# Exploring a minibinder, swap by swap

The target is a twin-arginine translocation signal domain-containing protein from Rhodobacterales.

Target sequence: MTEKRACATTPAMSRRNFLSALPASGVALALPAAAMSDQPDPVVPVYREWLDARRTWRELADLPGNGNWQDPRSLAAEAREEVAQEAMLALKPTSLEGVGALAALAWFYVSPASNDEADHAEAHDCRAIMAIWCACTGKDGYPET

Starting binder: MPIEVITKIIFAFLRELQQQKEKIIVLKRIMEKNGATEEQEEQYEELVEEFEETKEEYKEFKEEAKEELQ

Every structure and outcome here is a computed prediction, and none has been checked by experiment.

## 1. K23->Y

What happens when tyrosine replaces K23 on the binder's first helix?

Result: The variant ranks worse, so the starting design remains the template, the best design so far. K23 lies against the target's W57 and W69. The variant cannot be placed reliably, but a rigid ring may fit these tryptophans less well than a flexible, positive chain.

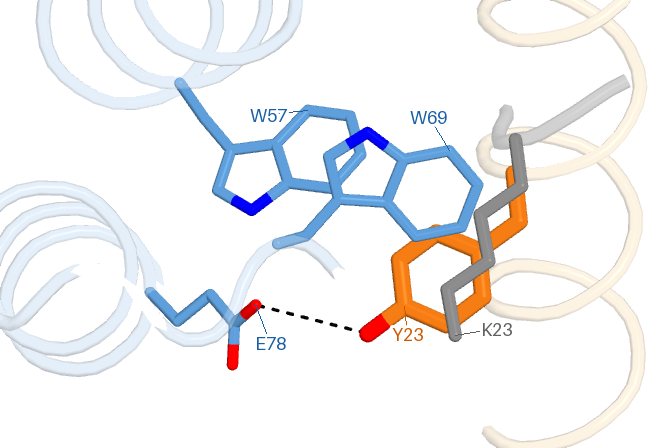
K23->Y near target W57, W69 and E78, with the old side chain gray, the new one orange and target residues blue. These views use one predicted model apiece and draw its polar contacts as dashes; the text counts only contacts that most of the models share.

## 2. K23->R and V26->K

What about arginine at 23, with lysine one turn along at 26?

Result: This pair ranks far worse, and its binding position is uncertain. In the template, V26 grazes the target's W57, R58 and A61. Lysine there might crowd the site or repel R58, though the two swaps cannot be judged separately.

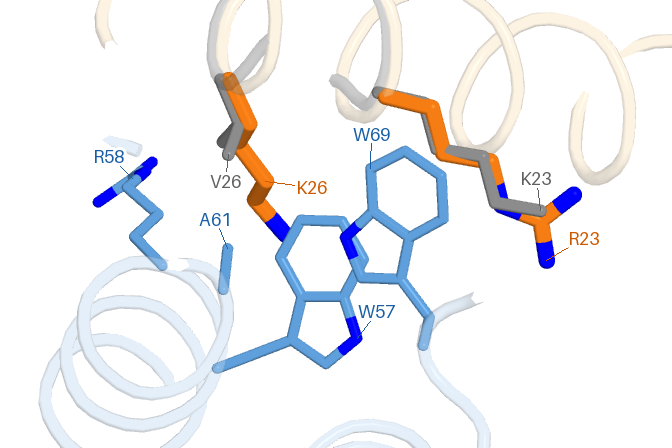
K23->R and V26->K, overlaid on the template's pose, beside target W57, R58, A61 and W69.

## 3. Q18->R

Does arginine in place of Q18, earlier in the same helix, make a difference?

Result: The ranking is about the same. R18 keeps glutamine's packing against target F108 and P112 and adds hydrogen bonds to S111 and the F108 backbone. However, it sits near the target's positive R54, and binder E22 loses its salt bridge to target R58, so gains and costs may cancel.

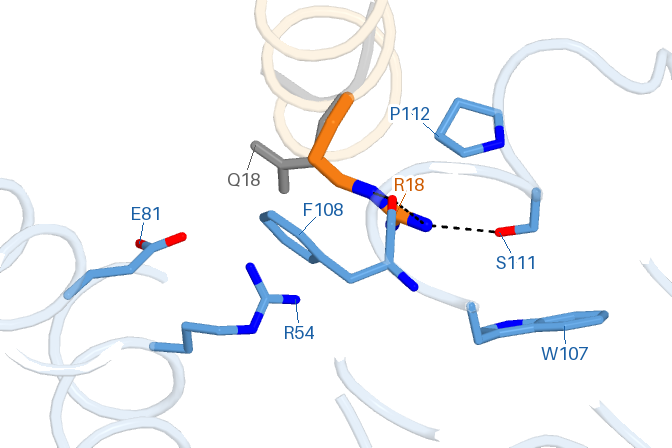
Q18->R among target R54, F108, S111 and P112.

## 4. E22->D

What if the acidic side chain at 22, on the first helix, loses one carbon?

Result: The variant ranks far better and becomes the template. E22 forms salt bridges with target R54 and R58; D22 keeps only the first, still rests on W57, and lies near the target's negative E81.

Those contacts alone do not explain the gain. Elsewhere, binder V26 settles against target W57 and A61, and binder R15 pairs with target E82, suggesting that the shorter chain lets the helix sit more snugly.

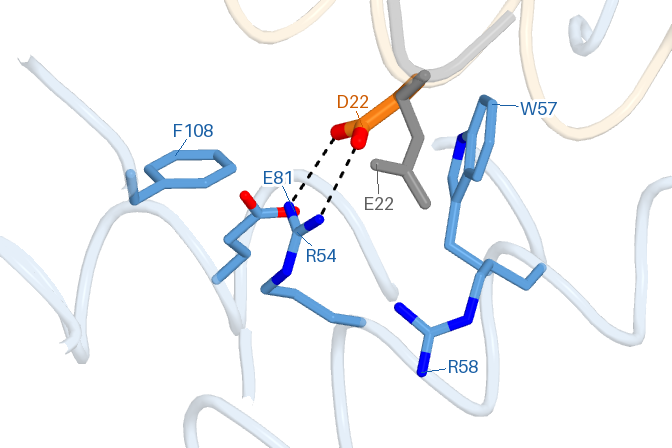
E22->D beside target R54, W57, R58 and E81.

## 5. Q18->R and E52->L

How does R18 fare on this template, joined by leucine at 52 on the second helix?

Result: It ranks better, and both swaps carry forward. Q18 touches target F108 and Y109, whereas R18 lies against F108 and P112 and hydrogen bonds to S111 and the F108 backbone, despite nearby R54. Binder F11, R15 and V26 lose contacts with target Y109, E82 and A61, respectively.

Position 52 has no lasting target contact in either form. The gain could reflect the new hydrogen bonds, leucine's effect on the binder's own helix, or both.

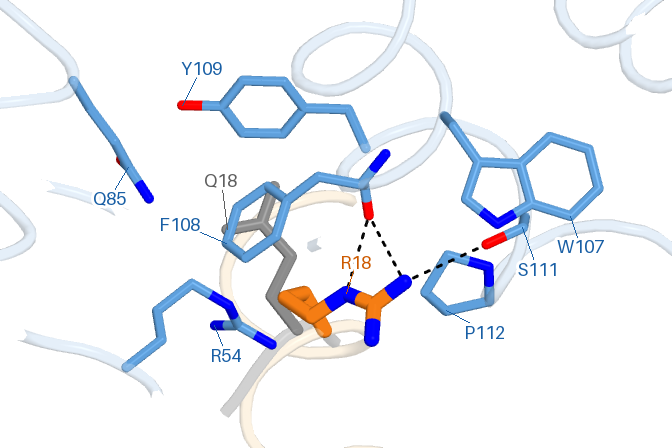
Q18->R with target R54, F108, Y109, S111 and P112.

## 6. R18->K

Can lysine stand in for arginine at 18?

Result: Lysine ranks worse. It retains the packing on target F108 and P112 and stays close to R54, but loses both hydrogen bonds. Arginine's branched tip, with its several donors, seems to offer something that charge alone does not.

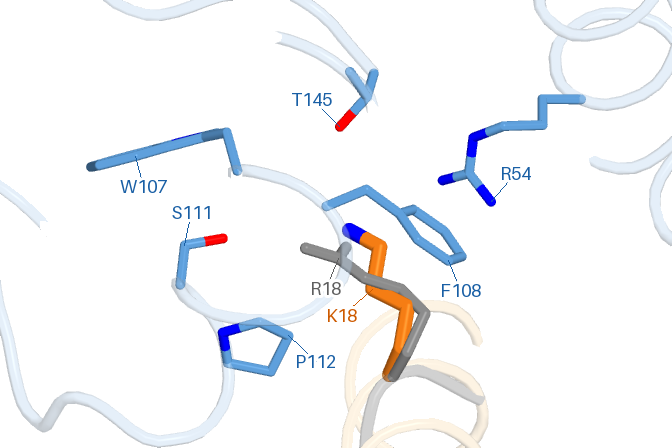
R18->K near target R54, F108, S111 and P112.

## 7. K23->L and V26->I

Suppose the first helix becomes more hydrophobic, with leucine at 23 and isoleucine at 26?

Result: The ranking is far worse, with no dependable model of the complex. In the template, K23 meets target W57 and W69, while V26 meets W57 and R58. Losing a positive charge beside aromatic rings could hurt, as could extra bulk at 26.

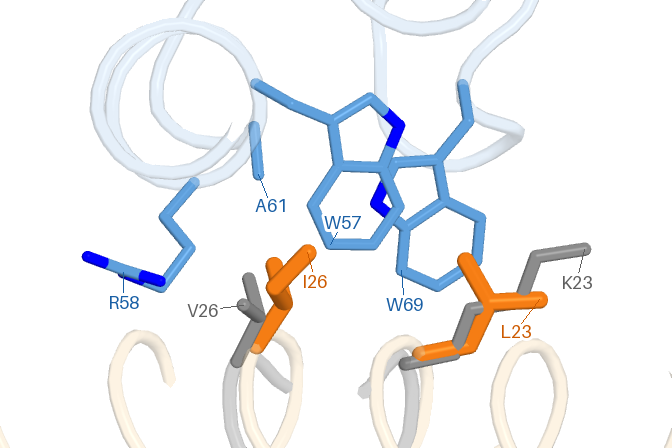
K23->L and V26->I, overlaid on the template's pose, with target W57, R58, A61 and W69.

## 8. L47->K and F51->G

On the second helix, what follows from lysine at 47 and glycine at 51?

Result: This variant ranks far worse, and where it would sit is unclear. L47 only brushes target W69, while F51 rests against P112. Glycine removes that ring and tends to destabilize helices, and lysine puts charge at a hydrophobic position, so both interface and fold may suffer.

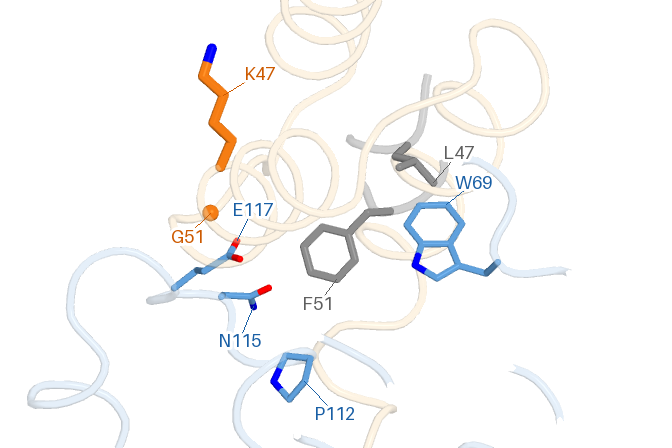
L47->K and F51->G, overlaid on the template's pose, near target W69, P112, N115 and E117.

## 9. D22->F

How does an aromatic ring compare with aspartate at 22?

Result: Phenylalanine ranks far worse. It touches target R54, W57, R58 and F108 but gives up the salt bridge to R54. The binder shifts, and although some new contacts form, its R18 loses the hydrogen bond to target S111. Broader packing apparently cannot replace a small, well-placed acid.

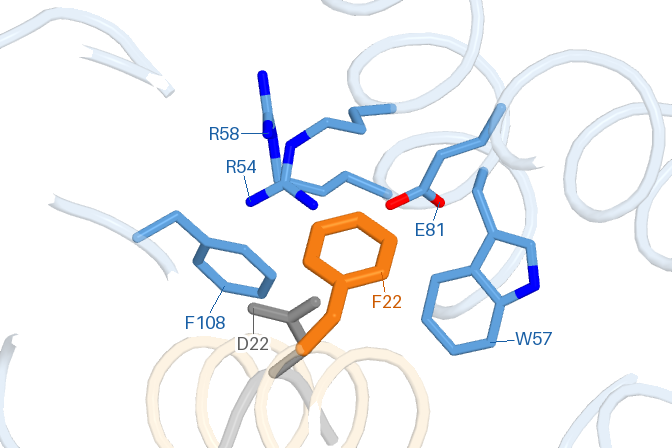
D22->F among target R54, W57, R58, E81 and F108.

## 10. R29->N and K55->H

What if each helix trades a positive residue, for asparagine at 29 and histidine at 55?

Result: Together they rank worse, and the binder shifts. N29 loses arginine's salt bridge to target D62 and hydrogen bond to the R58 backbone. H55 exchanges lysine's bonds to target E117 and the S114 backbone for packing and a backbone hydrogen bond at A113. Either lost salt bridge could contribute.

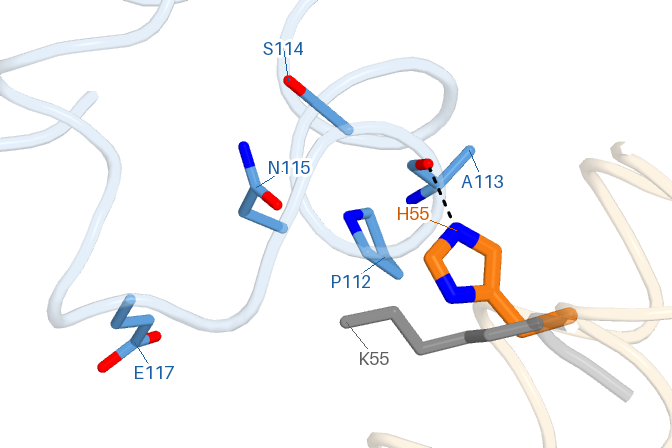
K55->H beside target A113, S114 and E117.

## 11. L14->Y

Does tyrosine at 14, on the first helix, change the ranking?

Result: It stays about level, and the template is kept. L14 skims target Y109 and A113, while Y14 packs against both, and binder F11 regains contact with Y109. This fuller packing brings no clear predicted benefit.

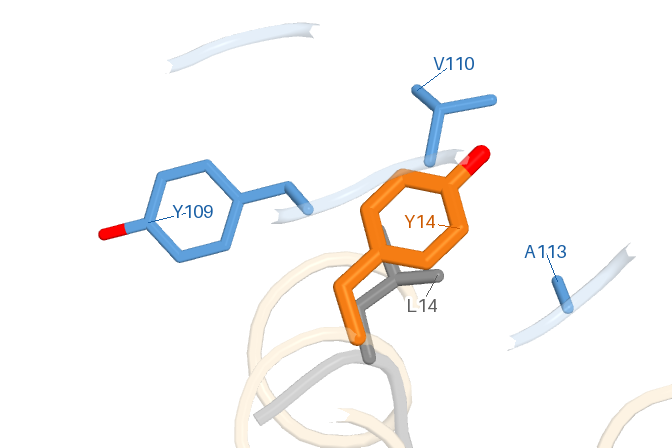
L14->Y near target Y109, V110 and A113.

## 12. R15->K and Q19->K

What comes of lysines at 15 and 19, a turn apart on the first helix?

Result: The pair ranks better and gives the new template. R15 forms a salt bridge with target E86, whereas K15 only grazes E86 and Y109. Neither residue at 19 holds a steady target contact. The contacts leave this improvement unexplained.

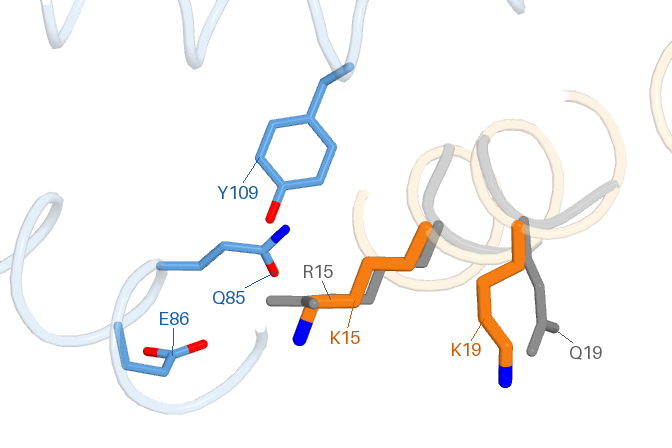
R15->K and Q19->K with target Q85, E86 and Y109.

## 13. L14->F

How about phenylalanine at 14, a ring without tyrosine's hydroxyl?

Result: The variant roughly ties with the template, so L14 stays. F14 keeps the contact with target Y109 and adds A113, while binder K55 gains a hydrogen bond to the target's P112 backbone. Position 14 seems to accept several large side chains about equally.

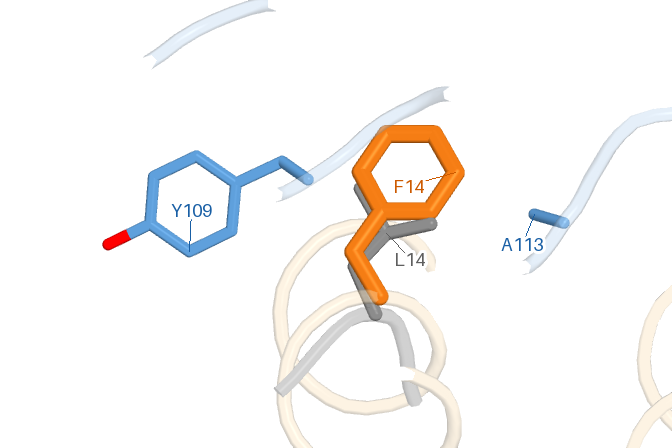
L14->F beside target Y109 and A113.

## 14. K23->R and I25->V

What does arginine at 23 do when paired with valine at nearby 25?

Result: The ranking hardly moves, and neither swap is kept. Like lysine, R23 lies against target W57 and W69. Position 25 stays off the interface, and binder V26 adds contacts with target A61 and W69. Arginine's tolerance here points toward V26->K as the trouble in variant 2, although the template differs.

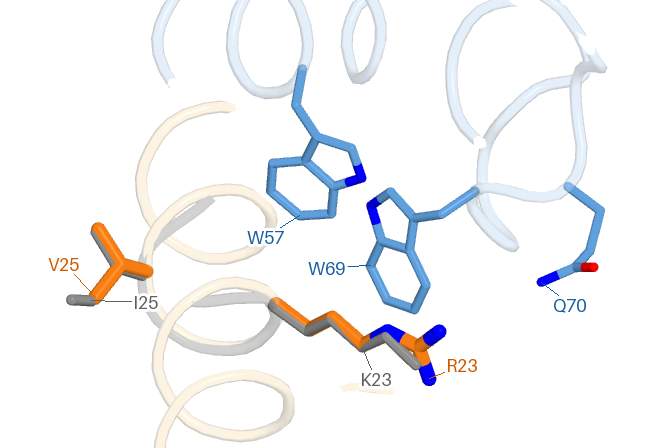
K23->R and I25->V with target W57, W69 and Q70.

## 15. K23->R and R29->E

And if R23 comes with a charge reversal, glutamate at 29?

Result: This ranks about the same, leaving the template unchanged. R23 again meets both target tryptophans. E29 loses the bonds to target R58 and D62, but binder N34 hydrogen bonds to D62 and binder V26 gains packing, perhaps compensating. R29 therefore looks replaceable in this setting.

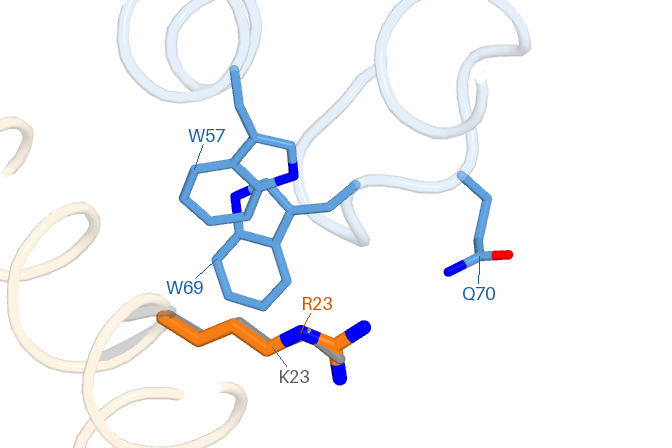
K23->R near target W57, W69 and Q70.

## 16. F11->S and R18->E

What happens with serine at 11 and glutamate at 18 on the first helix?

Result: The variant ranks far worse. S11 loses the ring's contact with target Y109. E18 leaves target F108, S111 and P112, instead touching Y109 and hydrogen bonding to Q85, with no salt bridge to R54. The binder shifts, and its R29 lets go of target R58 and D62. Either swap could drive this disruption.

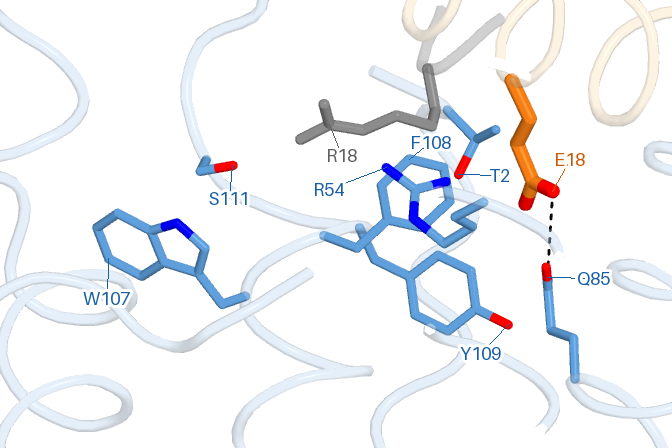
R18->E among target R54, Q85, F108, Y109 and S111.

## 17. R18->Q and L52->E

What if positions 18 and 52 return to their starting residues?

Result: The reversal ranks worse. Q18 still touches target F108 but loses P112 and both hydrogen bonds, while 52 remains off the interface. This agrees with variant 6 on the value of arginine, without ruling out a role for L52.

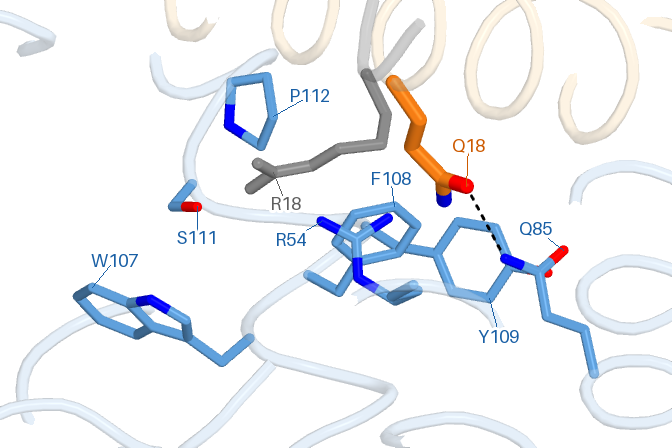
R18->Q beside target R54, F108, S111 and P112.

## What does this target want from a binder?

The best design is variant 12, which carries R15->K, Q18->R, Q19->K, E22->D and E52->L. It ranks far better than the start, and its interface is predicted with confidence.

Final binder: MPIEVITKIIFAFLKELRKQKDKIIVLKRIMEKNGATEEQEEQYEELVEEFLETKEEYKEFKEEAKEELQ

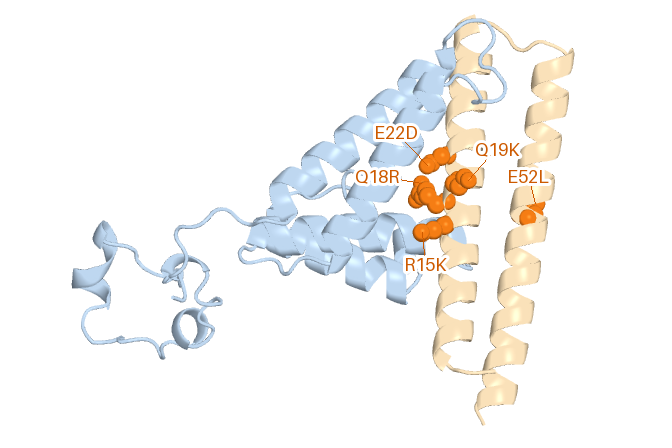
The final complex, with the target pale blue, the binder pale orange and side chains that differ from the start as orange spheres.

On the binder's first helix, the predictions favor a short acid at 22 to pair with target R54 and, alongside it, arginine at 18 to hydrogen bond with target S111 and the F108 backbone. They also favor a long, positive chain at 23 against target W57 and W69. Valine seems to suit 26, though it is never changed alone.

Around this core, binder F11 and L14 cover target Y109, F51 meets target P112, and K21 and K55 pair with target E117. Position 14 accepts leucine or an aromatic ring, and 29 shows some latitude. K15, K19 and L52 arrive in favorable pairs of swaps, but their individual roles are unresolved.

The predictions argue against phenylalanine at 22, tyrosine at 23 and giving up the hydrogen bonds at 18. Less certainly, since the evidence comes from paired swaps, they discourage enlarging 26 or stripping the hydrophobic side chains from 11, 47 and 51. Extra contacts alone are a poor guide here: the largest step forward comes from shortening one side chain by a single carbon.